# Fitting a minibinder to a Bacillus pumilus chemotaxis protein

The target is a methyl-accepting chemotaxis protein from Bacillus pumilus, or possibly one domain of it, and the binder is a 67-residue minibinder.

Target sequence: MESLNDIIQSIQEKVHVVVAHSEELSATSEEMTLQTQQTLESSKQTADITKMIKGISKQTSLLGLNASIEAARAGKEGAGFSVVASEVQKLSSETSRATENIESSLQGISSNIHTLLESMDHMKGSSSEQALLVTEFSEIVDRLTTVSKNMKKFMQTVMST

Starting binder: MKRKKKRKKRRRKRRNEALRELARLAFSLLEQSMKEGGGSEEFSPETIEDFAKLYSAARRLEKMASA

Predicted starting complex, target first:
């Protein structure tokens, strides 16, 4: 037969276990939030660098165009230079297209990061709710324990008389 | 990756088990307290309210353990 004291002891042990789990979950959520925020900052820095490369690519394309015009003015003597100028324009166009693909990928990463931040916030909220409920539970158990012990002591006193 | 996911699933299962056990123990405490208390007429209004709160908290623990 499990006594009232045995039940109370088991409850207090489980309360400590649940509180410890809640604290671990909250700490993990905070750590993941910080790491996710750092990833967002790195993504923003990559976006800035990608935009710069896109601008350089556009400047390079204009230089290639100007070189093609000068090669055309040089006639036969500019034929070899014209080929190089055309290849520079092609490379610039390919570079610009690559930066657009990177920008698209960074938008997807940003969306995933915001979803992760929402999930971490929800996890932290659930952990806090669990800790508060278990703490309230423990306080109620402590009050009822005192009542039960006083009634038991009263009954024992009456019977001994 | 798989190992990390398996570890998280184990922790959630152990957490839910602990919540269920707390609810079971609360119901056991309620039952035992009424038996040892002699009769409901001996309980103060504050004690009766605490019984109701403990029952409600135990139900909430069960619901959390099912999520």

The site is helical and draws on two distant stretches of the target chain. One supplies L4, I7, I11, V15 and V18, the other L133, F137, I140, L144 and M151. Polar target residues, including K14, E24, Q130 and R143, accompany this hydrophobic surface. The binder meets it with two helices and the loop between them.

All structures and effects on binding here are computed, not measured. Each step alters the incumbent, the best design so far, and is judged against it.

## 1. R15L

R15, on the binder's first helix, only grazes target H21 and Q130. Modelling indicates that R15L increases binding, and the variant becomes the incumbent.

The leucine rests against target V18 and H21. Binder M1, K4 and K5 also gain contact with target Q35, E31 and M32, respectively. A compact hydrocarbon probably suits the patch around V18 better than a long, charged side chain.

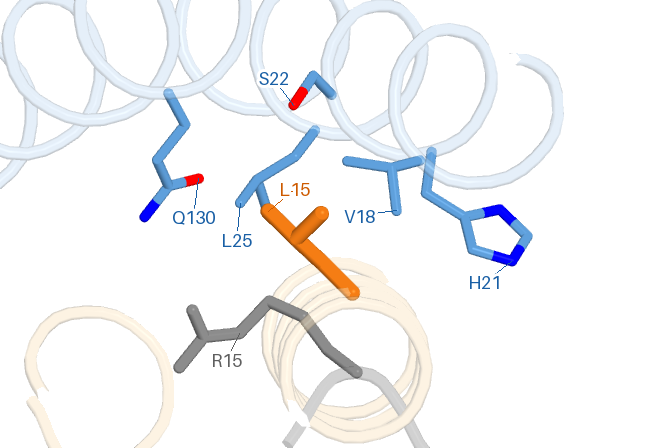
R15L near target V18, H21 and Q130, with the old side chain in gray, the new one in orange and target residues in blue. These views use one predicted model apiece and draw its polar contacts as dashes; the discussion ignores those that don't recur across predictions.

## 2. L19F

One turn along, binder L19 lies against target V18. The prediction for L19F is sharply reduced binding, so leucine stays.

The phenylalanine keeps V18 and reaches target Q130, while binder K53 meets target I140. However, the new contacts of binder M1, K4 and K5 disappear. The ring may shift the helix, or offer too little to the polar amide of Q130.

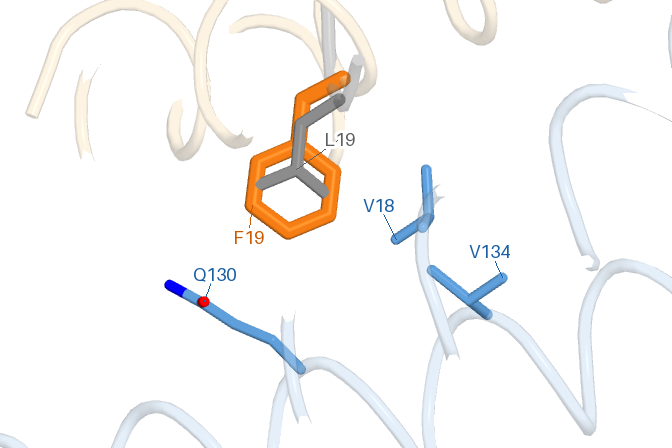
L19F beside target V18, Q130 and V134.

## 3. E36W

Binder E36, late in the first helix, touches target L4. With E36W in place, the target is predicted to be engaged far worse than by the incumbent.

No reliable bound arrangement emerges. Tryptophan might seem a natural partner for leucine, but its bulk may not fit here.

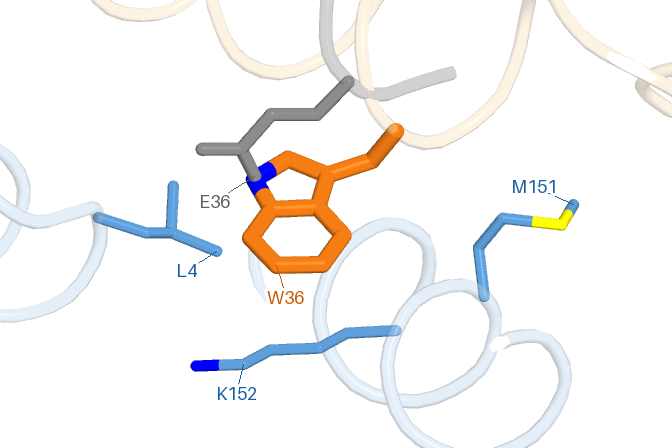
E36W with target L4, M151 and K152.

## 4. K53M

On the binder's second helix, K53 sits near target R143, which is also positively charged. The K53M form is computed to perform worse than the incumbent and is set aside.

Methionine removes the like-charge pairing and touches target I140, while binder L22 loses target V134. These small changes do not clearly explain the result, but relieving an apparent repulsion is no guarantee of improvement.

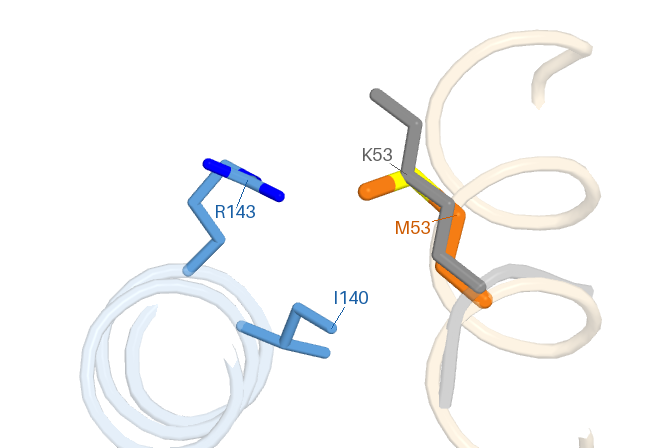
K53M next to target I140 and R143.

## 5. M1Q, E21Q and Q32W

Binder M1, at the chain's tip, touches target Q35 and T36. In the first helix, E21 lies against target K14, and Q32 against target L4 and I7. Together, the substitutions give what is likely a far poorer binder than the incumbent.

Its placement on the target is uncertain. Lost hydrophobic contact, lost charge near K14 or crowding by tryptophan could each contribute.

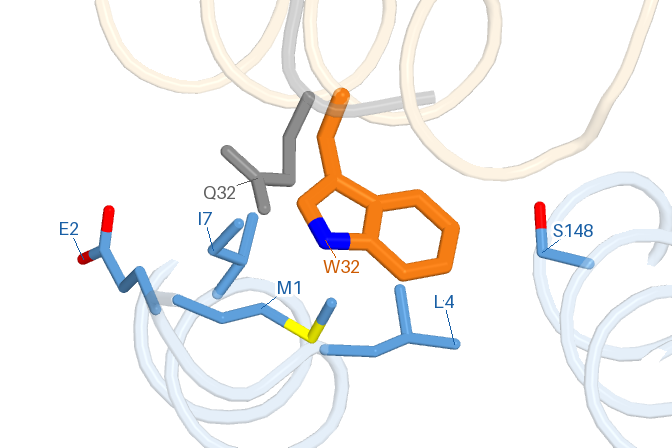
Q32W with target residues including L4 and I7.

## 6. T47S

Binder T47, in the second helix, contacts target V147. In the model, T47S decreases binding, and threonine is retained.

Serine scarcely reaches V147. It keeps the hydroxyl but lacks threonine's methyl group, which probably supplies the useful contact with the valine.

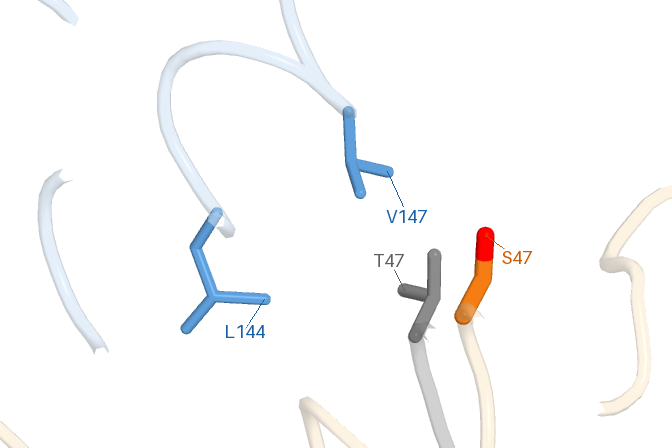
T47S beside target L144 and V147.

## 7. R12S

Binder R12, in the first helix, leans on target L25. The computed effect of R12S is a large loss of binding, and the incumbent stands.

Serine finds no lasting partner, and binder M1, K4 and K5 lose their contacts with target Q35, E31 and M32. Arginine's long hydrocarbon stem may help seat this end of the helix.

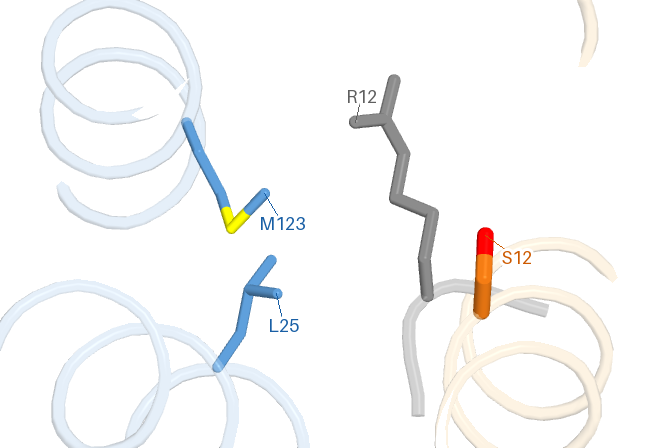
R12S near target L25 and M123.

## 8. R14S, L25V and L54H

Binder R14 touches target H21 and forms a salt bridge with target E24. Binder L25 contacts target S10 and I11, while L54, on the second helix, covers target F137 and I140. With all three replaced, modelled engagement is far worse than the incumbent's.

The variant cannot be placed with confidence. It removes a charge pair, shortens a hydrophobic side chain and brings a polar ring to a nonpolar patch, so no single cause can be assigned.

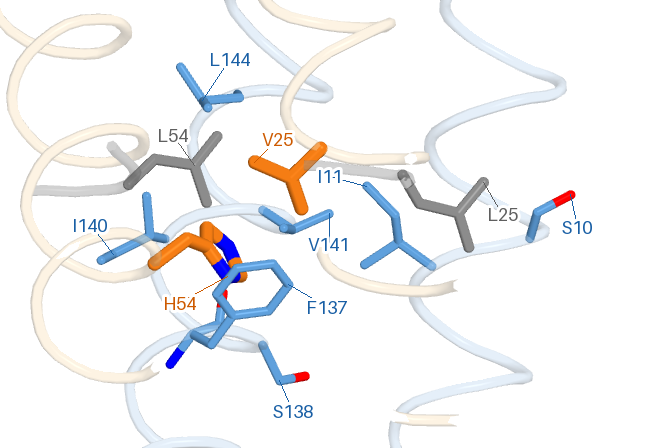
L54H and L25V, with the variant laid onto the earlier design's pose, near target S10, I11, F137 and I140.

## 9. E21W, L25R and F43V

Binder E21 adjoins target K14, binder L25 meets target S10 and I11, and F43, in the binder's connecting loop, touches target M151. This combination is predicted to perform far worse than the incumbent.

No dependable complex results. Putting a charge against I11 is a plausible cost, but so is losing the acid beside K14 or the ring on M151.

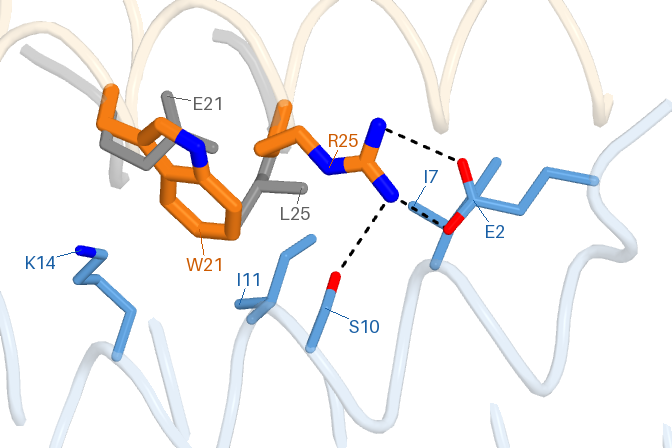
L25R and E21W near target S10, I11 and K14.

## 10. R11Y, E21I and D50M

Binder R11 touches target E24 and hydrogen-bonds to target T28, and binder E21 lies by target K14. On the second helix, D50 forms a salt bridge with target R143 and touches target L144. The triple variant is expected to bind far more weakly than the incumbent.

Its position on the target is unresolved. Each substitution removes a charge near an opposite one, which may matter collectively.

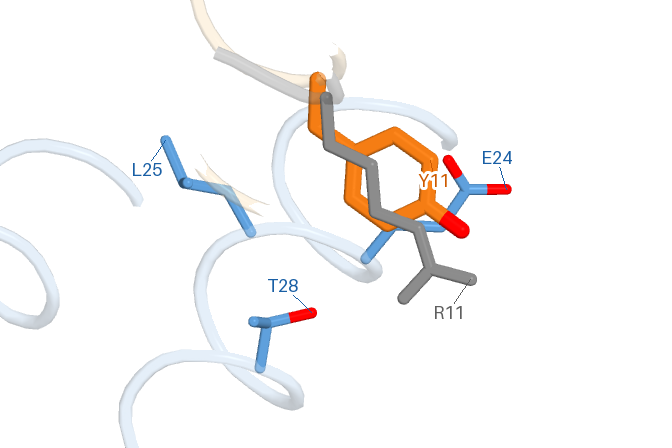
R11Y beside target E24, L25 and T28.

## 11. L54Y

Binder L54, against target F137 and I140, now changes alone. The calculation indicates that L54Y greatly decreases binding, so leucine remains.

Tyrosine keeps both partners and adds target L144, but binder F43 loses target M151. The larger, hydroxyl-bearing ring may displace the second helix and adjoining loop. Touching more residues locally need not improve the whole interface.

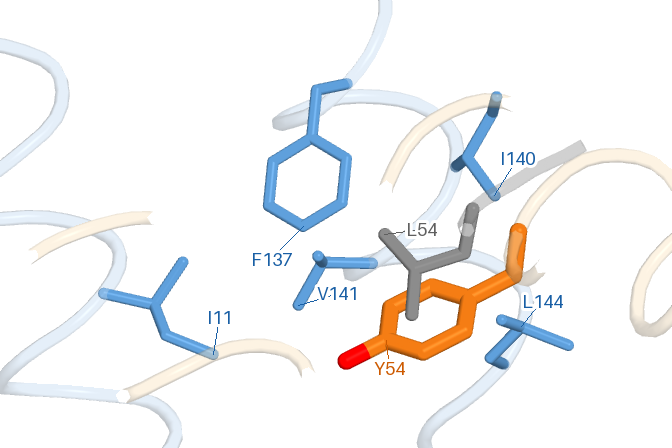
L54Y among target F137, I140, V141 and L144.

## 12. M64S

Near the end of the second helix, binder M64 touches target E129, Q130 and L133. M64S is predicted to make little difference to binding and is not carried forward.

Serine keeps contact with Q130 and hydrogen-bonds to it. Binder R60 gains a salt bridge with target E136, while binder K4 loses target E31. The polar gains may roughly offset the lost packing.

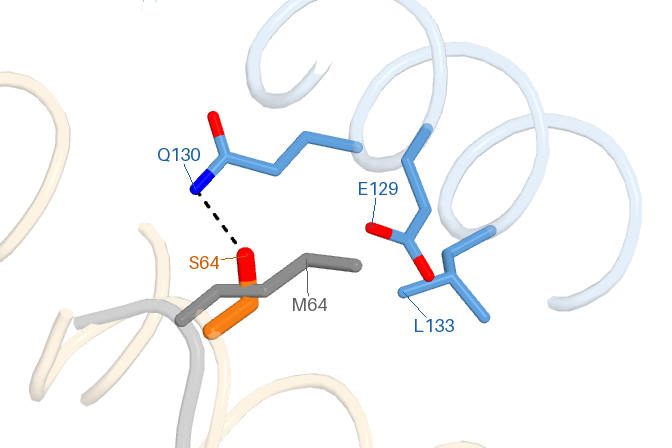
M64S near target E129, Q130 and L133.

## 13. L19A, L22I and K53F

Binder L19 touches target V18, and binder K53 neighbours target R143. Binder L22 nestles among target I11, K14, V15, V134 and F137, bridging both stretches of the site. With these substitutions, predicted engagement falls far below the incumbent's.

The model finds no convincing placement. Isoleucine branches closer to the backbone and may fit the L22 pocket badly, but the shortened residue 19 or the new ring at 53 could also be responsible.

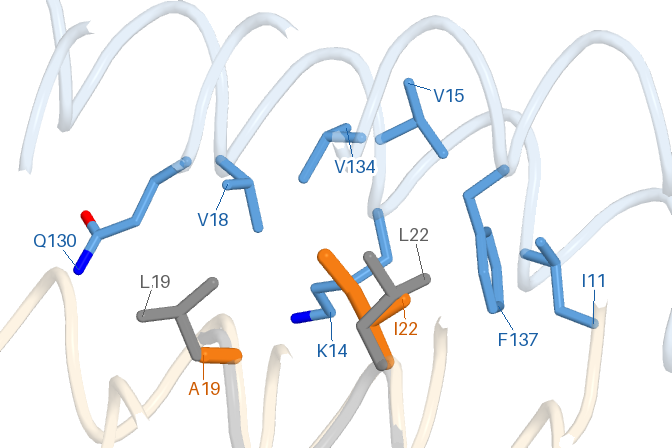
L22I and L19A, with the variant laid onto the earlier design's pose, near target I11, V15, V18 and F137.

## 14. S28V

Binder S28, in the first helix, only brushes target I7. The S28V form performs far worse than the incumbent in the model and is dropped.

Valine makes fuller contact with I7, yet binder M1, K5 and R12 lose target Q35, M32 and L25, respectively. The branched side chain may tilt the helix, trading distant contacts for a local one.

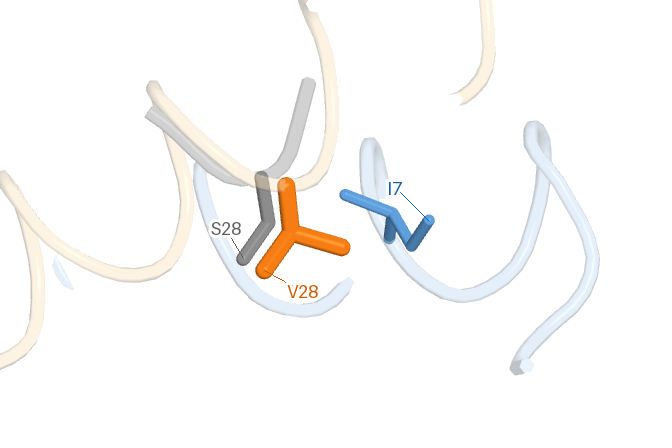
S28V beside target I7.

## 15. L29M

The neighbouring binder residue, L29, contacts target L4, I7, I8 and I11. L29M yields what is likely a better binder, and it becomes the incumbent.

Methionine keeps I8 and I11 and exchanges L4 and I7 for target V141 and L144. Binder R60 also gains a salt bridge with target E136. The flexible, unbranched side chain probably reaches across the two stretches of the site more comfortably.

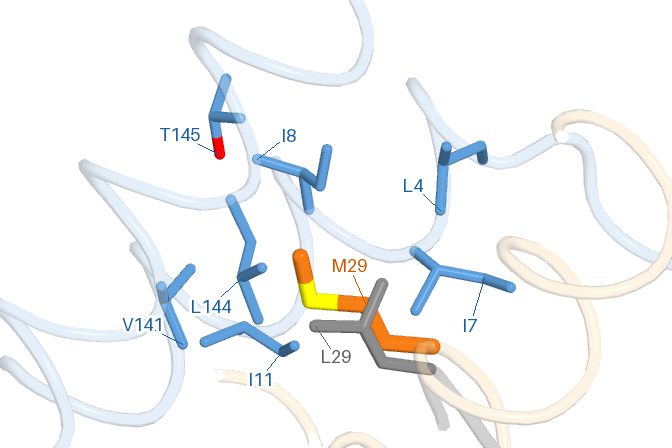
L29M among target I8, I11, V141 and L144.

## 16. K8Y, R11K and L19Y

In the first helix, binder K8 touches target T28, M32 and M123. Binder R11 lies against target E24 and hydrogen-bonds to its backbone and to target T28. Binder L19 touches target V18. According to the model, the combined substitutions increase binding, and all three are kept.

Y8 retains the lysine's partners and adds target L25. K11 preserves the E24 contact and the T28 hydrogen bond, but not the backbone bond. Y19 keeps V18 and hydrogen-bonds to target Q130, as binder R12 now does too. Binder M1 and A57 gain target L116 and F137, respectively, while binder K4 loses a hydrogen bond to target Q35 and binder L61 leaves target L133.

Tyrosine's hydroxyl may explain the contrast with phenylalanine in step 2, since it can pair with Q130. The other residues differ too, however, so no substitution earns the credit alone.

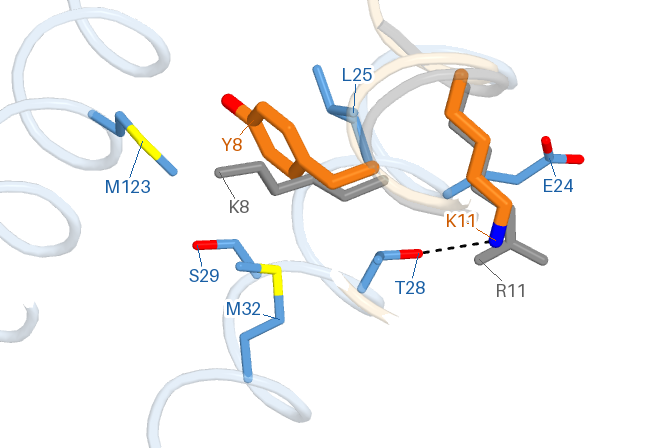
K8Y and R11K near target E24, L25, T28, M32 and M123.

## The resulting design

The best design carries K8Y, R11K, R15L, L19Y and L29M. It is predicted to bind far better than the starting design, with a confidently modelled interface.

Final binder: MKRKKKRYKRKRKRLNEAYRELARLAFSMLEQSMKEGGGSEEFSPETIEDFAKLYSAARRLEKMASA

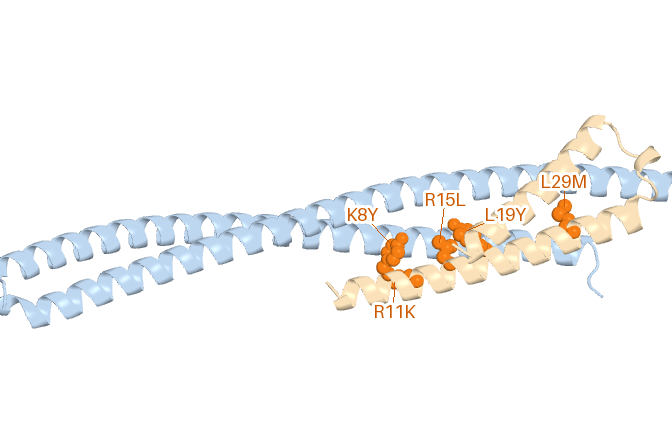
The whole final complex, with the target in pale blue, the binder in pale orange and side chains that differ from the start as orange spheres.

## What the target asks of a binder

The predictions favor a hydrophobic core of well-fitted, mostly aliphatic side chains. Binder L15 covers target V18, binder L22 and L25 flank target I11, and binder M29 reaches from target I8 to L144. On the second helix, position 54 prefers leucine to tyrosine against target F137, and position 47 prefers threonine to serine against target V147. Position 64 accepts either methionine or serine.

Around this core, the favored design pairs binder R14 with target E24 and binder D50 with target R143, and keeps binder E21 by target K14, though none of these is tested alone. The long side chain of binder R12 appears important. Tyrosines at binder positions 8 and 19, by target M32 and Q130, are supported only as a set with K11.

The predictions argue against adding hydrophobicity indiscriminately, as with phenylalanine at 19, valine at 28, tryptophan at 36 or methionine at 53. They favor a local gain only when the rest of the binder stays seated, from its N-terminus by target M32 and Q35 to its loop on target M151.